# An antibody Fv against a bacterial VOC family protein, substitution by substitution

Our starting design was an antibody Fv that sat against a bacterial VOC family protein, with its CDR-H3 loop spread across strands and loops of the target and its light chain alongside. Nobody measured binding here: every structure and every effect you will meet came from computational prediction.

The target sequence: MACDRIDHIAIPVSDVAQAVSWYRQQFRCAVTYEDATWAMLEFANLRLAFVLPEQHPPHIAFRHPQAATFGPLKTHRDGTRSCYTSDIAGNVIEMLQDEPVN

The starting design: VH: QVQLVQSGAEVRKPGASVTVSCKTSGYTFTKYYIVWVRQAPGQGLEWMGVINPKKGETYFAQKFKGRVTLTRDTSTSTVFMELSSLRSDDTAIYYCARTLNGVDHRSDTLTFEFWGQGTLVTVSS VL: DIVMTQSPLSLPVTPGEAASISCRSSQSLESIEVPNALDWYLQKPGQSPQLLIYLVSRRATGVPHRFSGSGSGTEFTLKISRVEAEDVGVYYCMQSLDDPTFGQGTKVEIK

Computed backbone of the complex, before any changes:
Amino acid sequence: MACDRIDHIAIPVSDVAQAVSWYRQQFRCAVTYEDATWAMLEFANLRLAFVLPEQHPPHIAFRHPQAATFGPLKTHRDGTRSCYTSDIAGNVIEMLQDEPVN
Amino acid sequence: QVQLVQSGAEVRKPGASVTVSCKTSGYTFTKYYIVWVRQAPGQGLEWMGVINPKKGETYFAQKFKGRVTLTRDTSTSTVFMELSSLRSDDTAIYYCARTLNGVDHRSDTLTFEFWGQGTLVTVSS
Amino acid sequence: DIVMTQSPLSLPVTPGEAASISCRSSQSLESIEVPNALDWYLQKPGQSPQLLIYLVSRRATGVPHRFSGSGSGTEFTLKISRVEAEDVGVYYCMQSLDDPTFGQGTKVEIK
């Protein structure tokens, strides 16, 4: 039985550009997106995102074939479809509909 | 350095159309949204709409749907705003602005980081 | 549309004094995906608007530390700890949880 996939982990930072610079200095990874308040780094086994928590909460994003069962899906600017919810412990999680990511 | 330079002032009669251009420089044109905001004399700010210069997709405030058109020319890094069926209460300064967040940002927030100098459009009877 | 209401609409100040501007939204700006999408803009006399504060409390590049923002939900505040002559102009709050809407503006002037 194949396990489900984690799409990305989003961690809070106070300065996105500084965090990107620091991680790129420590690790071999590709920057697939960056602006003043959000970034996405591609690692061999995982995507790591940086957020400003005032704009977007820290979260773990899971790919799920039935993401709509967790709430109405929203189509984001990058074309992905997901909803946000909380797990039983109150952690913010994103349920990403299992479909191609640009 | 990011710059947004708008075309000059326009005078029109009611019922006409006007086009205001916004030429950008100092950044990758297709990476960020361009919004349009207007300000009638002695009044506050009113958001009109937004264009994704990468895809050419647009979205407008309900008040302006059917009268405003946003287009872009990626070869000149320029956005064009056309307002049709002009009325005297369309007299205003029209601003273009670039967003802080890029077009591929997952958040839907819009923050207007850089502004053009404004273009006065006068509609006189 | 979300209605943004500022107070006061006119704020005469003496240089060196503190100033406070409030902004109230017709509905909560909190959401699980975007906690509070609230910005502040300053339009100095004869100029285009300029970004001061975004995401409630983050200062834009080059904005002096005397400007601070706070609030959540429906109530937001911009504070100027010691007003300077260059701070005159009209201050606008703006929400972008939904289609962007601005407050009416608060005109700050030197007495």
């Amino acid at each position: 039985m194949a396990c489900d996939r984690i799409d990305h982990i989003a961690i809070p930072v106070s300065d996105v550009a500084q965090a990107v610079s620091w991680y790129r200095q420590q690790f071999r990874c590709a920057v697939t997106y960056e602006d003043a308040t959000w970034a996405m780094l591609e690692f061999a086994n995982l995507r790591l995102a940086f957020v400003l928590p005032e704009q977007h909460p820290p979260h773990i994003a899971f790919r799920h074939p039935q993401a709509a069962t967790f709430g109405p899906l929203k189509t984001h600017r990058d074309g992905t479809r997901s909803c946000y919810t909380s797990d039983i412990a109150g952690n913010v999680i994103e349920m990403l509909q299992d479909e191609p990511v640009n | 350095q990011v710059q947004l330079v708008q075309s000059g002032a326009e005078v029109r009669k009611p019922g006409a159309s006007v086009t205001v251009s916004c030429k950008t420089s100092g950044y990758t044109f297709t990476k960020y949204y361009i919004v349009w905001v207007r300000q009638a004399p002695g009044q506050g700010l009113e958001w009109m709409g937004v264009i994704n210069p990468k895809k050419g997709e647009t979205y407008f405030a309900q008040k302006f749907k059917g009268r405003v058109t946003l287009t872009r020319d990626t070869s000149t890094s320029t956005v064009f705003m056309e307002l049709s069926s002009l009325r005297s209460d369309d007299t205003a300064i029209y601003y273009c602005a670039r967003t802080l967040n890029g077009v591929d940002h997952r958040s839907d927030t819009l923050t207007f980081e850089f502004w053009g100098q404004g273009t006065l459009v006068t509609v006189s009877s | 549309d979300i209605v943004m209401t500022q107070s006061p609409l006119s704020l005469p100040v003496t240089p060196g004094e503190a100033a406070s501007i409030s902004c109230r939204s017709s509905q909560s700006l909190e959401s699980i995906e975007v906690p509070n999408a609230l910005d502040w803009y300053l339009q100095k006399p004869g100029q285009s608007p300029q970004l001061l504060i975004y995401l409630v409390s983050r200062r834009a590049t080059g904005v002096p530390h005397r400007f601070s923002g706070s609030g959540s939900g429906t109530e937001f505040t911009l504070k100027i700890s010691r007003v300077e002559a260059e701070d005159v102009g009209v201050y606008y709050c703006m929400q972008s949880l939904d289609d962007p809407t601005f407050g009416q503006g608060t005109k700050v002037e030197i007495k």

I will call the binder's chains VH and VL, and number residues sequentially along each chain, not by an antibody scheme.

Let me walk you around the interface. In CDR-H3, VH Asn101, Gly102 and His105 hydrogen-bonded to the target stretch from Tyr33 to Thr37. VH Arg106 formed salt bridges with target Asp78 and Glu94, and VH Asp108 did so with target Lys74 and Arg77. On the light side, CDR-L1 reached from target Glu54, Gln55 and His56 across to Tyr84, while VL Arg58 in CDR-L2 paired with target Glu54. This design was our first running best.

## 1. VL Pro35→His

The first candidate put histidine in CDR-L1, where VL Pro35 had rested against target Glu54 and Gln55. Once Pro35→His was introduced, the predicted interaction between binder and target strengthened, and the candidate became the running best.

The histidine kept those neighbours, added target His56 and made a backbone-to-backbone hydrogen bond with target Gln55. Remember that proline has no amide hydrogen to donate and restricts the backbone, so replacing it plausibly let the two main chains pair. That apparently outweighed the loss of contacts from VH Ser107 and Thr109 to target Gln55, and from VL Ile32 to target Val92.

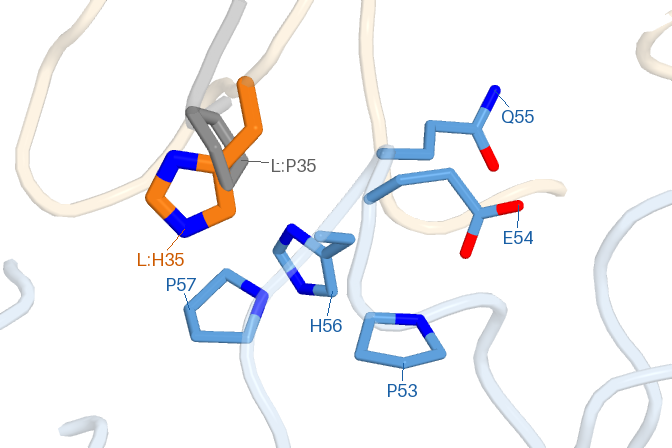
VL Pro35→His beside target Glu54, Gln55 and His56, with the old side chain in gray, the new one in orange and target residues in blue. These views use one predicted model apiece and draw its polar contacts as dashes; some don't hold up in repeat predictions, and the text doesn't count them.

## 2. VH Asp104→Gly

Over in CDR-H3, this substitution removed the side chain of VH Asp104, which had leaned on target Tyr33. With the Asp104→Gly variant in place, the binder was predicted to hold the target more tightly, and the glycine was carried forward.

Glycine only grazed target Tyr33 and Trp38, and VH Asn101 lost its hydrogen bond to target Gln55, so the contacts do not explain the gain. Perhaps the loop benefited from glycine's backbone freedom, or from shedding a negative charge near acidic target residues such as Asp78.

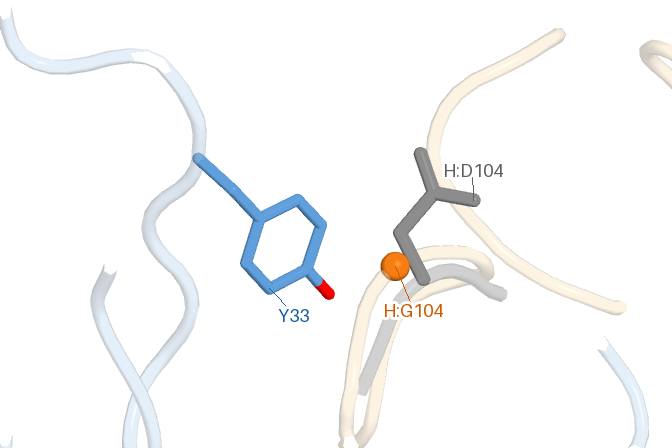
VH Asp104→Gly beside target Tyr33.

## 3. VH His105→Asn

Next door, asparagine replaced VH His105, which had lain against target Asp35, Thr37 and Trp38 and hydrogen-bonded to target Thr37 and Gln55. The prediction was that, should His105→Asn be made, recognition of the target would improve. This became the running best.

The asparagine nestled against target Tyr33, Asp35 and Trp38, with hydrogen bonds to Asp35 and Thr37. Meanwhile, target Gln55 found hydrogen-bond partners in VH Ser107 and Thr109. My reading is that a compact amide, able to both donate and accept, suited this polar patch better than the ring and let its neighbours settle.

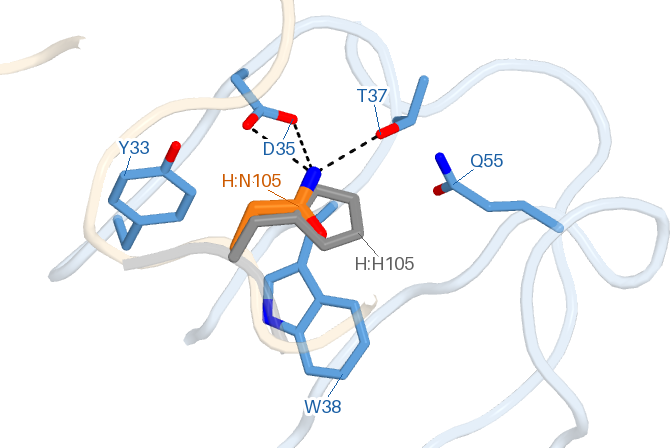
VH His105→Asn among target Tyr33, Asp35, Thr37, Trp38 and Gln55.

## 4. VH Ser107→Asp

VH Ser107, further along CDR-H3, had hydrogen-bonded to target Gln55 and touched both Gln55 and His56. When Ser107→Asp was assessed, the modelled binder underperformed the running best, so serine stayed.

The aspartate touched the same residues, but its hydrogen bond went to target His56. Why should that cost anything? A carboxylate is expensive to take out of water, and the new bond may not have repaid the price of holding a charge there.

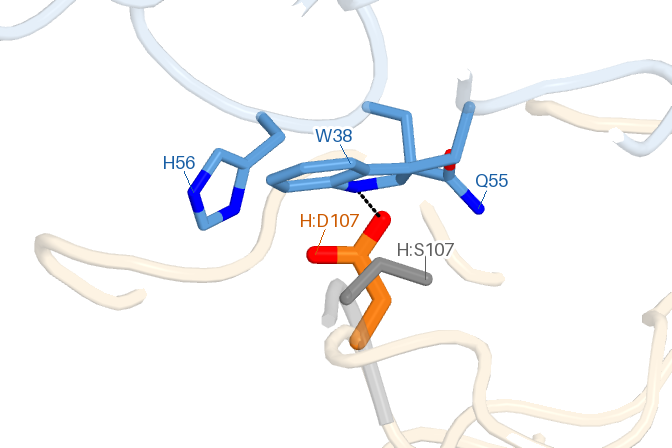
VH Ser107→Asp near target Trp38, Gln55 and His56.

## 5. VL Val34→Leu

Back in CDR-L1, leucine replaced VL Val34, which had only brushed target Gln55 and Lys74. Engineered into the running best, Val34→Leu left predicted binding about where it was, and it was not kept.

The leucine made only glancing contact with target Gln55. Elsewhere there were trades: among them, the VH Thr109 backbone gained a hydrogen bond to target Arg77, while VH Lys31 and Lys55 lost theirs to the target backbone. The longer side chain seemingly found nothing new to hold.

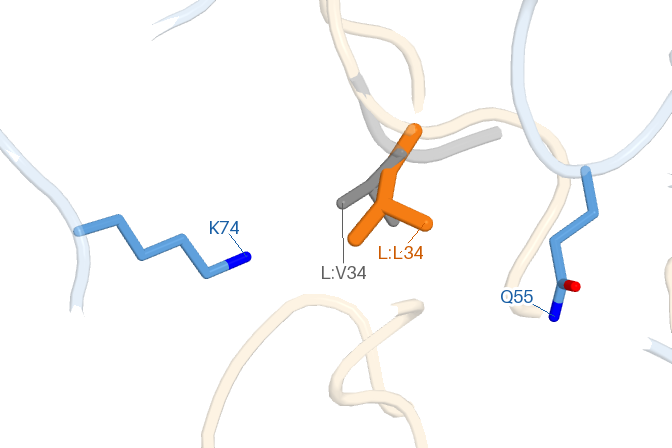
VL Val34→Leu near target Gln55 and Lys74.

## 6. VH Leu100→Met

Near the start of CDR-H3, VH Leu100 had sat against target Ala36. Once Leu100→Met was introduced, the computed interaction persisted essentially unaltered, and leucine remained.

Methionine covered the same alanine, although VH Ser107 lost its hydrogen bond to target Gln55. An alanine offers little surface, and either hydrophobic side chain was probably enough to cover it.

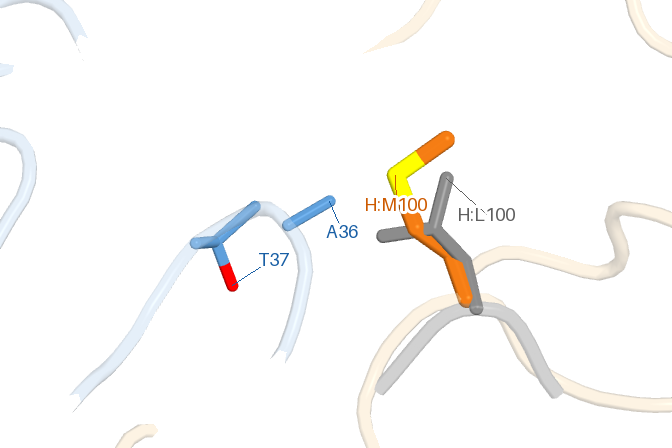
VH Leu100→Met beside target Ala36 and Thr37.

## 7. VH Leu110→Ile

Toward the other end of that loop, VH Leu110 had lain against target Arg77. As the Leu110→Ile variant, the binder was expected to bind much as before, and the running best stood.

Isoleucine, which branches closer to the backbone, scarcely reached the arginine, and VH Asp108 lost a hydrogen bond to the backbone of target Arg77. I would infer that close packing at VH position 110 contributed little.

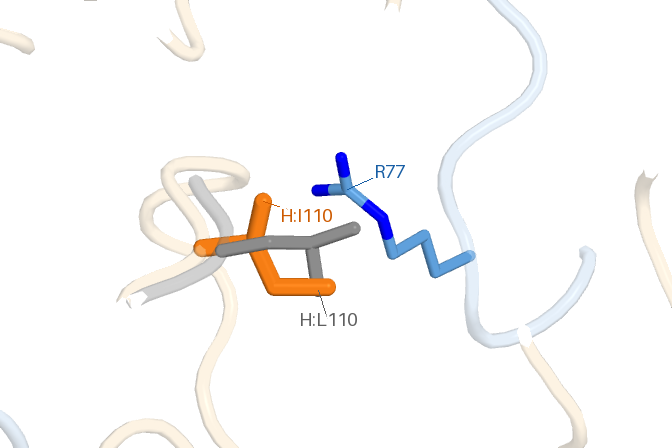
VH Leu110→Ile beside target Arg77.

## 8. VL Arg58→Lys

In CDR-L2, VL Arg58 had formed a salt bridge with target Glu54, touched target Leu52 and hydrogen-bonded to the backbone of target Ser14. Were Arg58→Lys made, the prediction said, recognition would continue largely unchanged. Arginine was retained.

Lysine kept the salt bridge and the leucine contact but gave up the bond to target Ser14, and VL His35 eased away from target Glu54. This suggests that a long, positive side chain was sufficient, and that the Ser14 bond was dispensable.

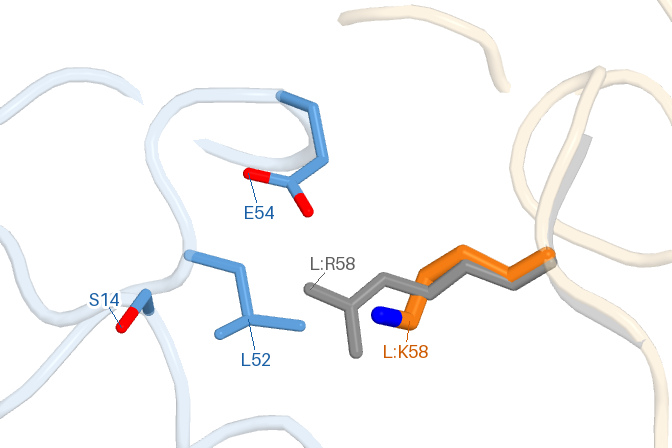
VL Arg58→Lys with target Ser14, Leu52 and Glu54.

## 9. VH Asn101→Thr

By this stage, VH Asn101 in CDR-H3 only skimmed target Tyr33, Asp35, Thr37 and Gln55. With Asn101→Thr assessed, the binder was predicted to perform like the running best, which stayed in place.

Threonine skimmed the very same residues. Notice that this position had made hydrogen bonds in the starting design. With those already gone, exchanging one small polar side chain for another presumably had little to disturb.

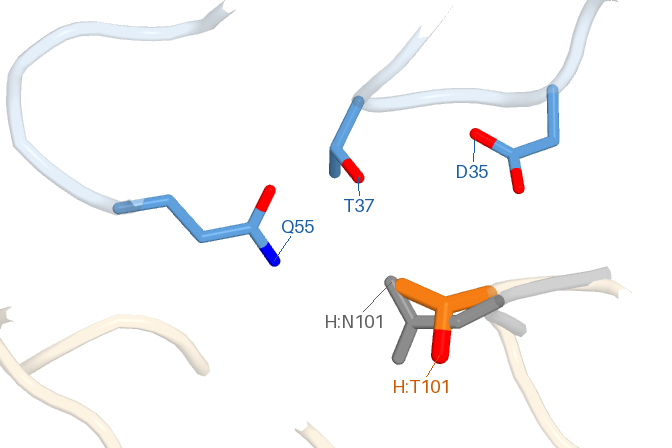
VH Asn101→Thr near target Asp35, Thr37 and Gln55.

## 10. VL Glu33→His

VL Glu33 in CDR-L1 had a salt bridge with target Lys74, a contact with target Tyr84 and a hydrogen bond from its backbone to target His56. Built into the running best, Glu33→His loosened predicted binding, and it was set aside.

The histidine kept the backbone bond and pressed against target His56, Lys74, His76 and Tyr84, but the salt bridge was gone. Among other shifts, VH Asn105 drew back from target Asp35 and Trp38. Broader contact apparently could not replace the charge pair, though the disturbance in CDR-H3 may share the blame.

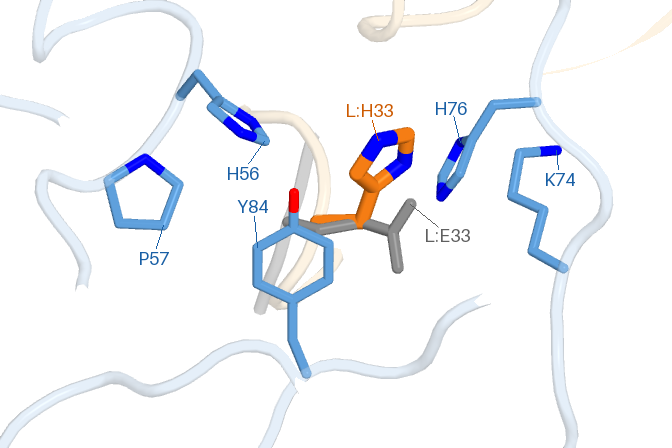
VL Glu33→His among target His56, Lys74, His76 and Tyr84.

## 11. VL Ile32→Val

Just beside it in CDR-L1, VL Ile32 had rested on the target strand at Tyr84 and Thr85. Once Ile32→Val was introduced, the modelled interaction held about steady, and isoleucine stayed.

Valine, shorter by a carbon, kept target Tyr84 and let go of Thr85. The tyrosine was therefore probably the more useful partner for a hydrophobic residue here.

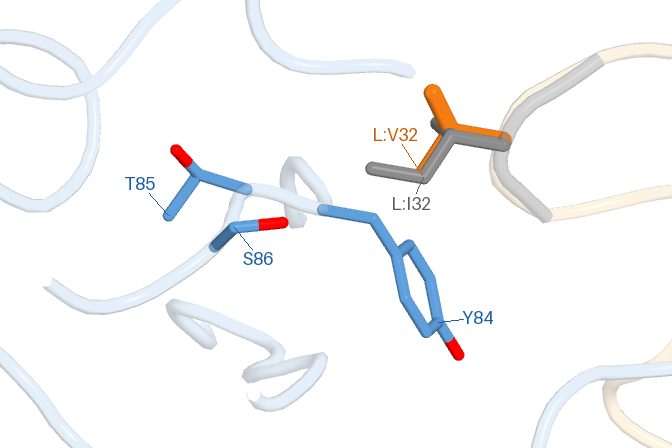
VL Ile32→Val beside target Tyr84, Thr85 and Ser86.

## 12. VH Asn101→Gly

This candidate removed the side chain of VH Asn101, with its faint contacts to target Tyr33, Asp35, Thr37 and Gln55. In its Asn101→Gly form, the binder was computed to bind about as before, so the substitution was not carried forward.

The glycine backbone hydrogen-bonded to target Arg77. VH Tyr33 and Thr109 also gained bonds to that residue, while the VH Asp108 backbone lost its own. So new hydrogen bonds need not bring a net gain, and the asparagine side chain again looked dispensable.

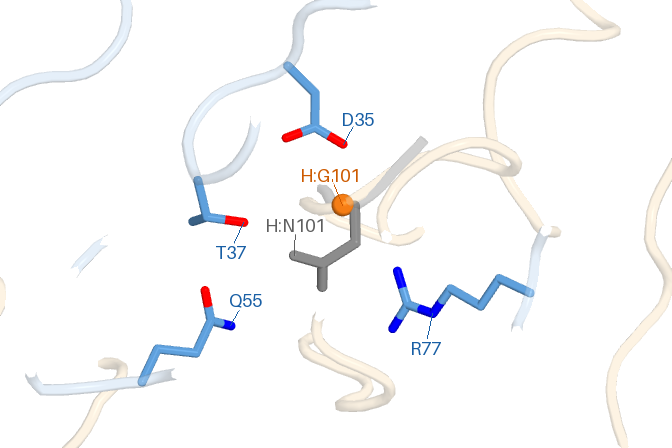
VH Asn101→Gly with target Asp35, Thr37, Gln55 and Arg77.

## 13. VL His35→Pro

VL His35 in CDR-L1 had lain along target Glu54, Gln55 and His56, its backbone bonded to that of Gln55. Should His35→Pro be made, ran the prediction, recognition of the target would deteriorate. Histidine kept its place.

Proline lost both the backbone bond and the contact with target His56. Some starting contacts returned, including the hydrogen bond from VH Asn101 to target Gln55, but evidently did not compensate. This supported our reading of the first candidate, although it could not separate the backbone's contribution from the ring's.

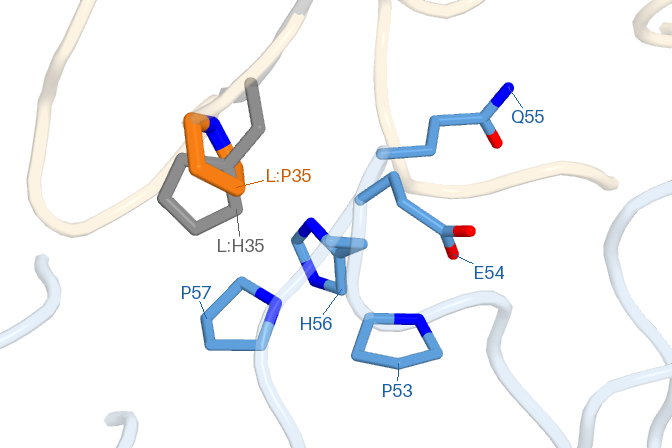
VL His35→Pro beside target Glu54, Gln55 and His56.

## 14. VH Ser107→Val

Here valine replaced VH Ser107, the CDR-H3 residue that touched target His56 and hydrogen-bonded to target Gln55. When Ser107→Val was assessed, the binder's predicted performance roughly matched the running best, and serine remained.

Valine touched both residues without a hydrogen bond. VH Thr109 and Lys55 also lost bonds, while the VH Asn105 backbone gained one to target Tyr33. Compare this with aspartate: since the hydroxyl could be spared, the earlier setback more likely came from adding charge.

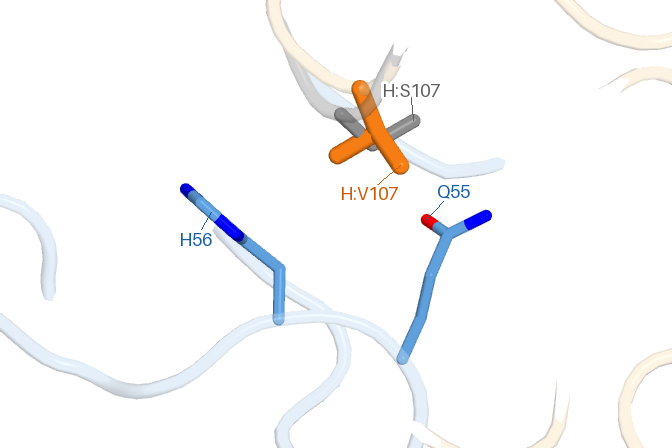
VH Ser107→Val beside target Gln55 and His56.

## 15. VH Gly104→Asp

VH Gly104 in CDR-H3 had only the lightest contact with target Tyr33 and Trp38. Engineered into the running best, Gly104→Asp loosened the computed binding, and glycine stayed.

Aspartate leaned on target Tyr33 again, with no contacts lost elsewhere, so once more the contacts gave no explanation. But glycine had now been preferred with either histidine or asparagine next door, consistent with a cost from charge or backbone strain at this position.

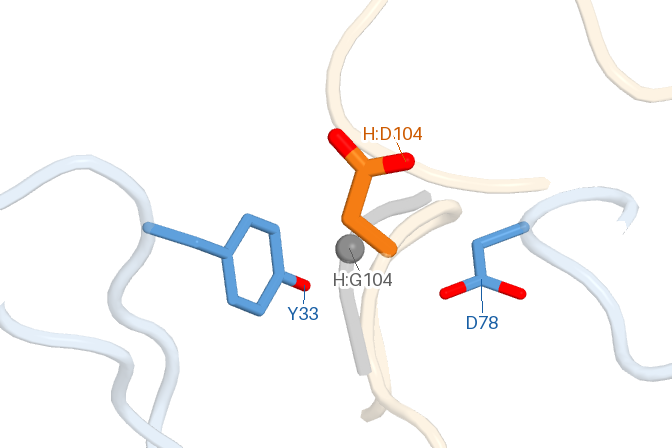
VH Gly104→Asp near target Tyr33 and Asp78.

## 16. VH Leu110→Phe

This candidate placed an aromatic ring in CDR-H3, where VH Leu110 had met target Arg77. Once Leu110→Phe was introduced, the predicted interaction remained much the same, and leucine was retained.

Phenylalanine also lay against the arginine, and VH Tyr33 and Thr109 gained hydrogen bonds to that target residue. Aromatic rings can pair favorably with arginine, but with leucine, isoleucine and phenylalanine all faring alike, this position seemed simply tolerant.

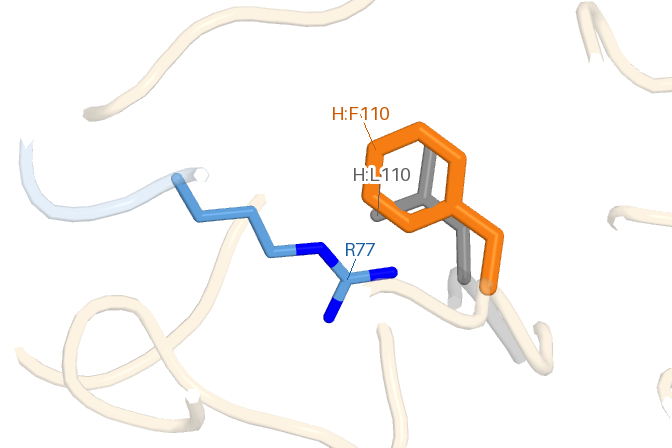
VH Leu110→Phe beside target Arg77.

## The overall best design

So where did we end up? The best design was the third candidate, carrying VL Pro35→His, VH Asp104→Gly and VH His105→Asn. It was predicted to be far better than the start, with moderate confidence in the modelled interface.

The final design: VH: QVQLVQSGAEVRKPGASVTVSCKTSGYTFTKYYIVWVRQAPGQGLEWMGVINPKKGETYFAQKFKGRVTLTRDTSTSTVFMELSSLRSDDTAIYYCARTLNGVGNRSDTLTFEFWGQGTLVTVSS VL: DIVMTQSPLSLPVTPGEAASISCRSSQSLESIEVHNALDWYLQKPGQSPQLLIYLVSRRATGVPHRFSGSGSGTEFTLKISRVEAEDVGVYYCMQSLDDPTFGQGTKVEIK

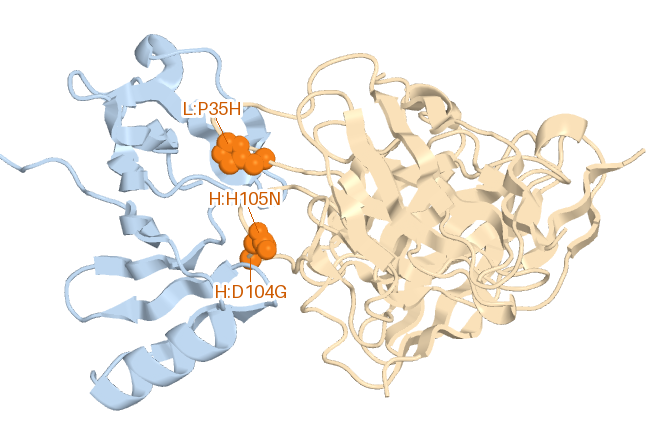
The whole final complex, with the target in pale blue, the binder in pale orange and the side chains that differ from the start as orange spheres.

## What this target wants from a binder

In CDR-H3, the predictions favored glycine over aspartate at VH 104, and a compact amide at VH 105 bonding to target Asp35 and Thr37. VH 107 accepted small, uncharged serine or valine. VH Arg106 and Asp108 supplied complementary charges for target Asp78, Glu94 and Lys74, although neither was substituted, so their importance rests on the structures alone.

In CDR-L1, the predictions favored glutamate at VL 33 facing target Lys74, and histidine at VL 35, its backbone free to pair with target Gln55. There was latitude among the hydrophobic residues tried at VH 100, VH 110, VL 32 and VL 34, among small residues at VH 101, and between arginine and lysine at VL 58.

What they disfavored was aspartate at VH 104 or 107, proline at VL 35, and trading the VL 33 salt bridge for a histidine's wider contact. If you take one idea away, let it be that these predictions seemed to reward well-placed charges and well-matched hydrogen bonds more than simply touching more of the target.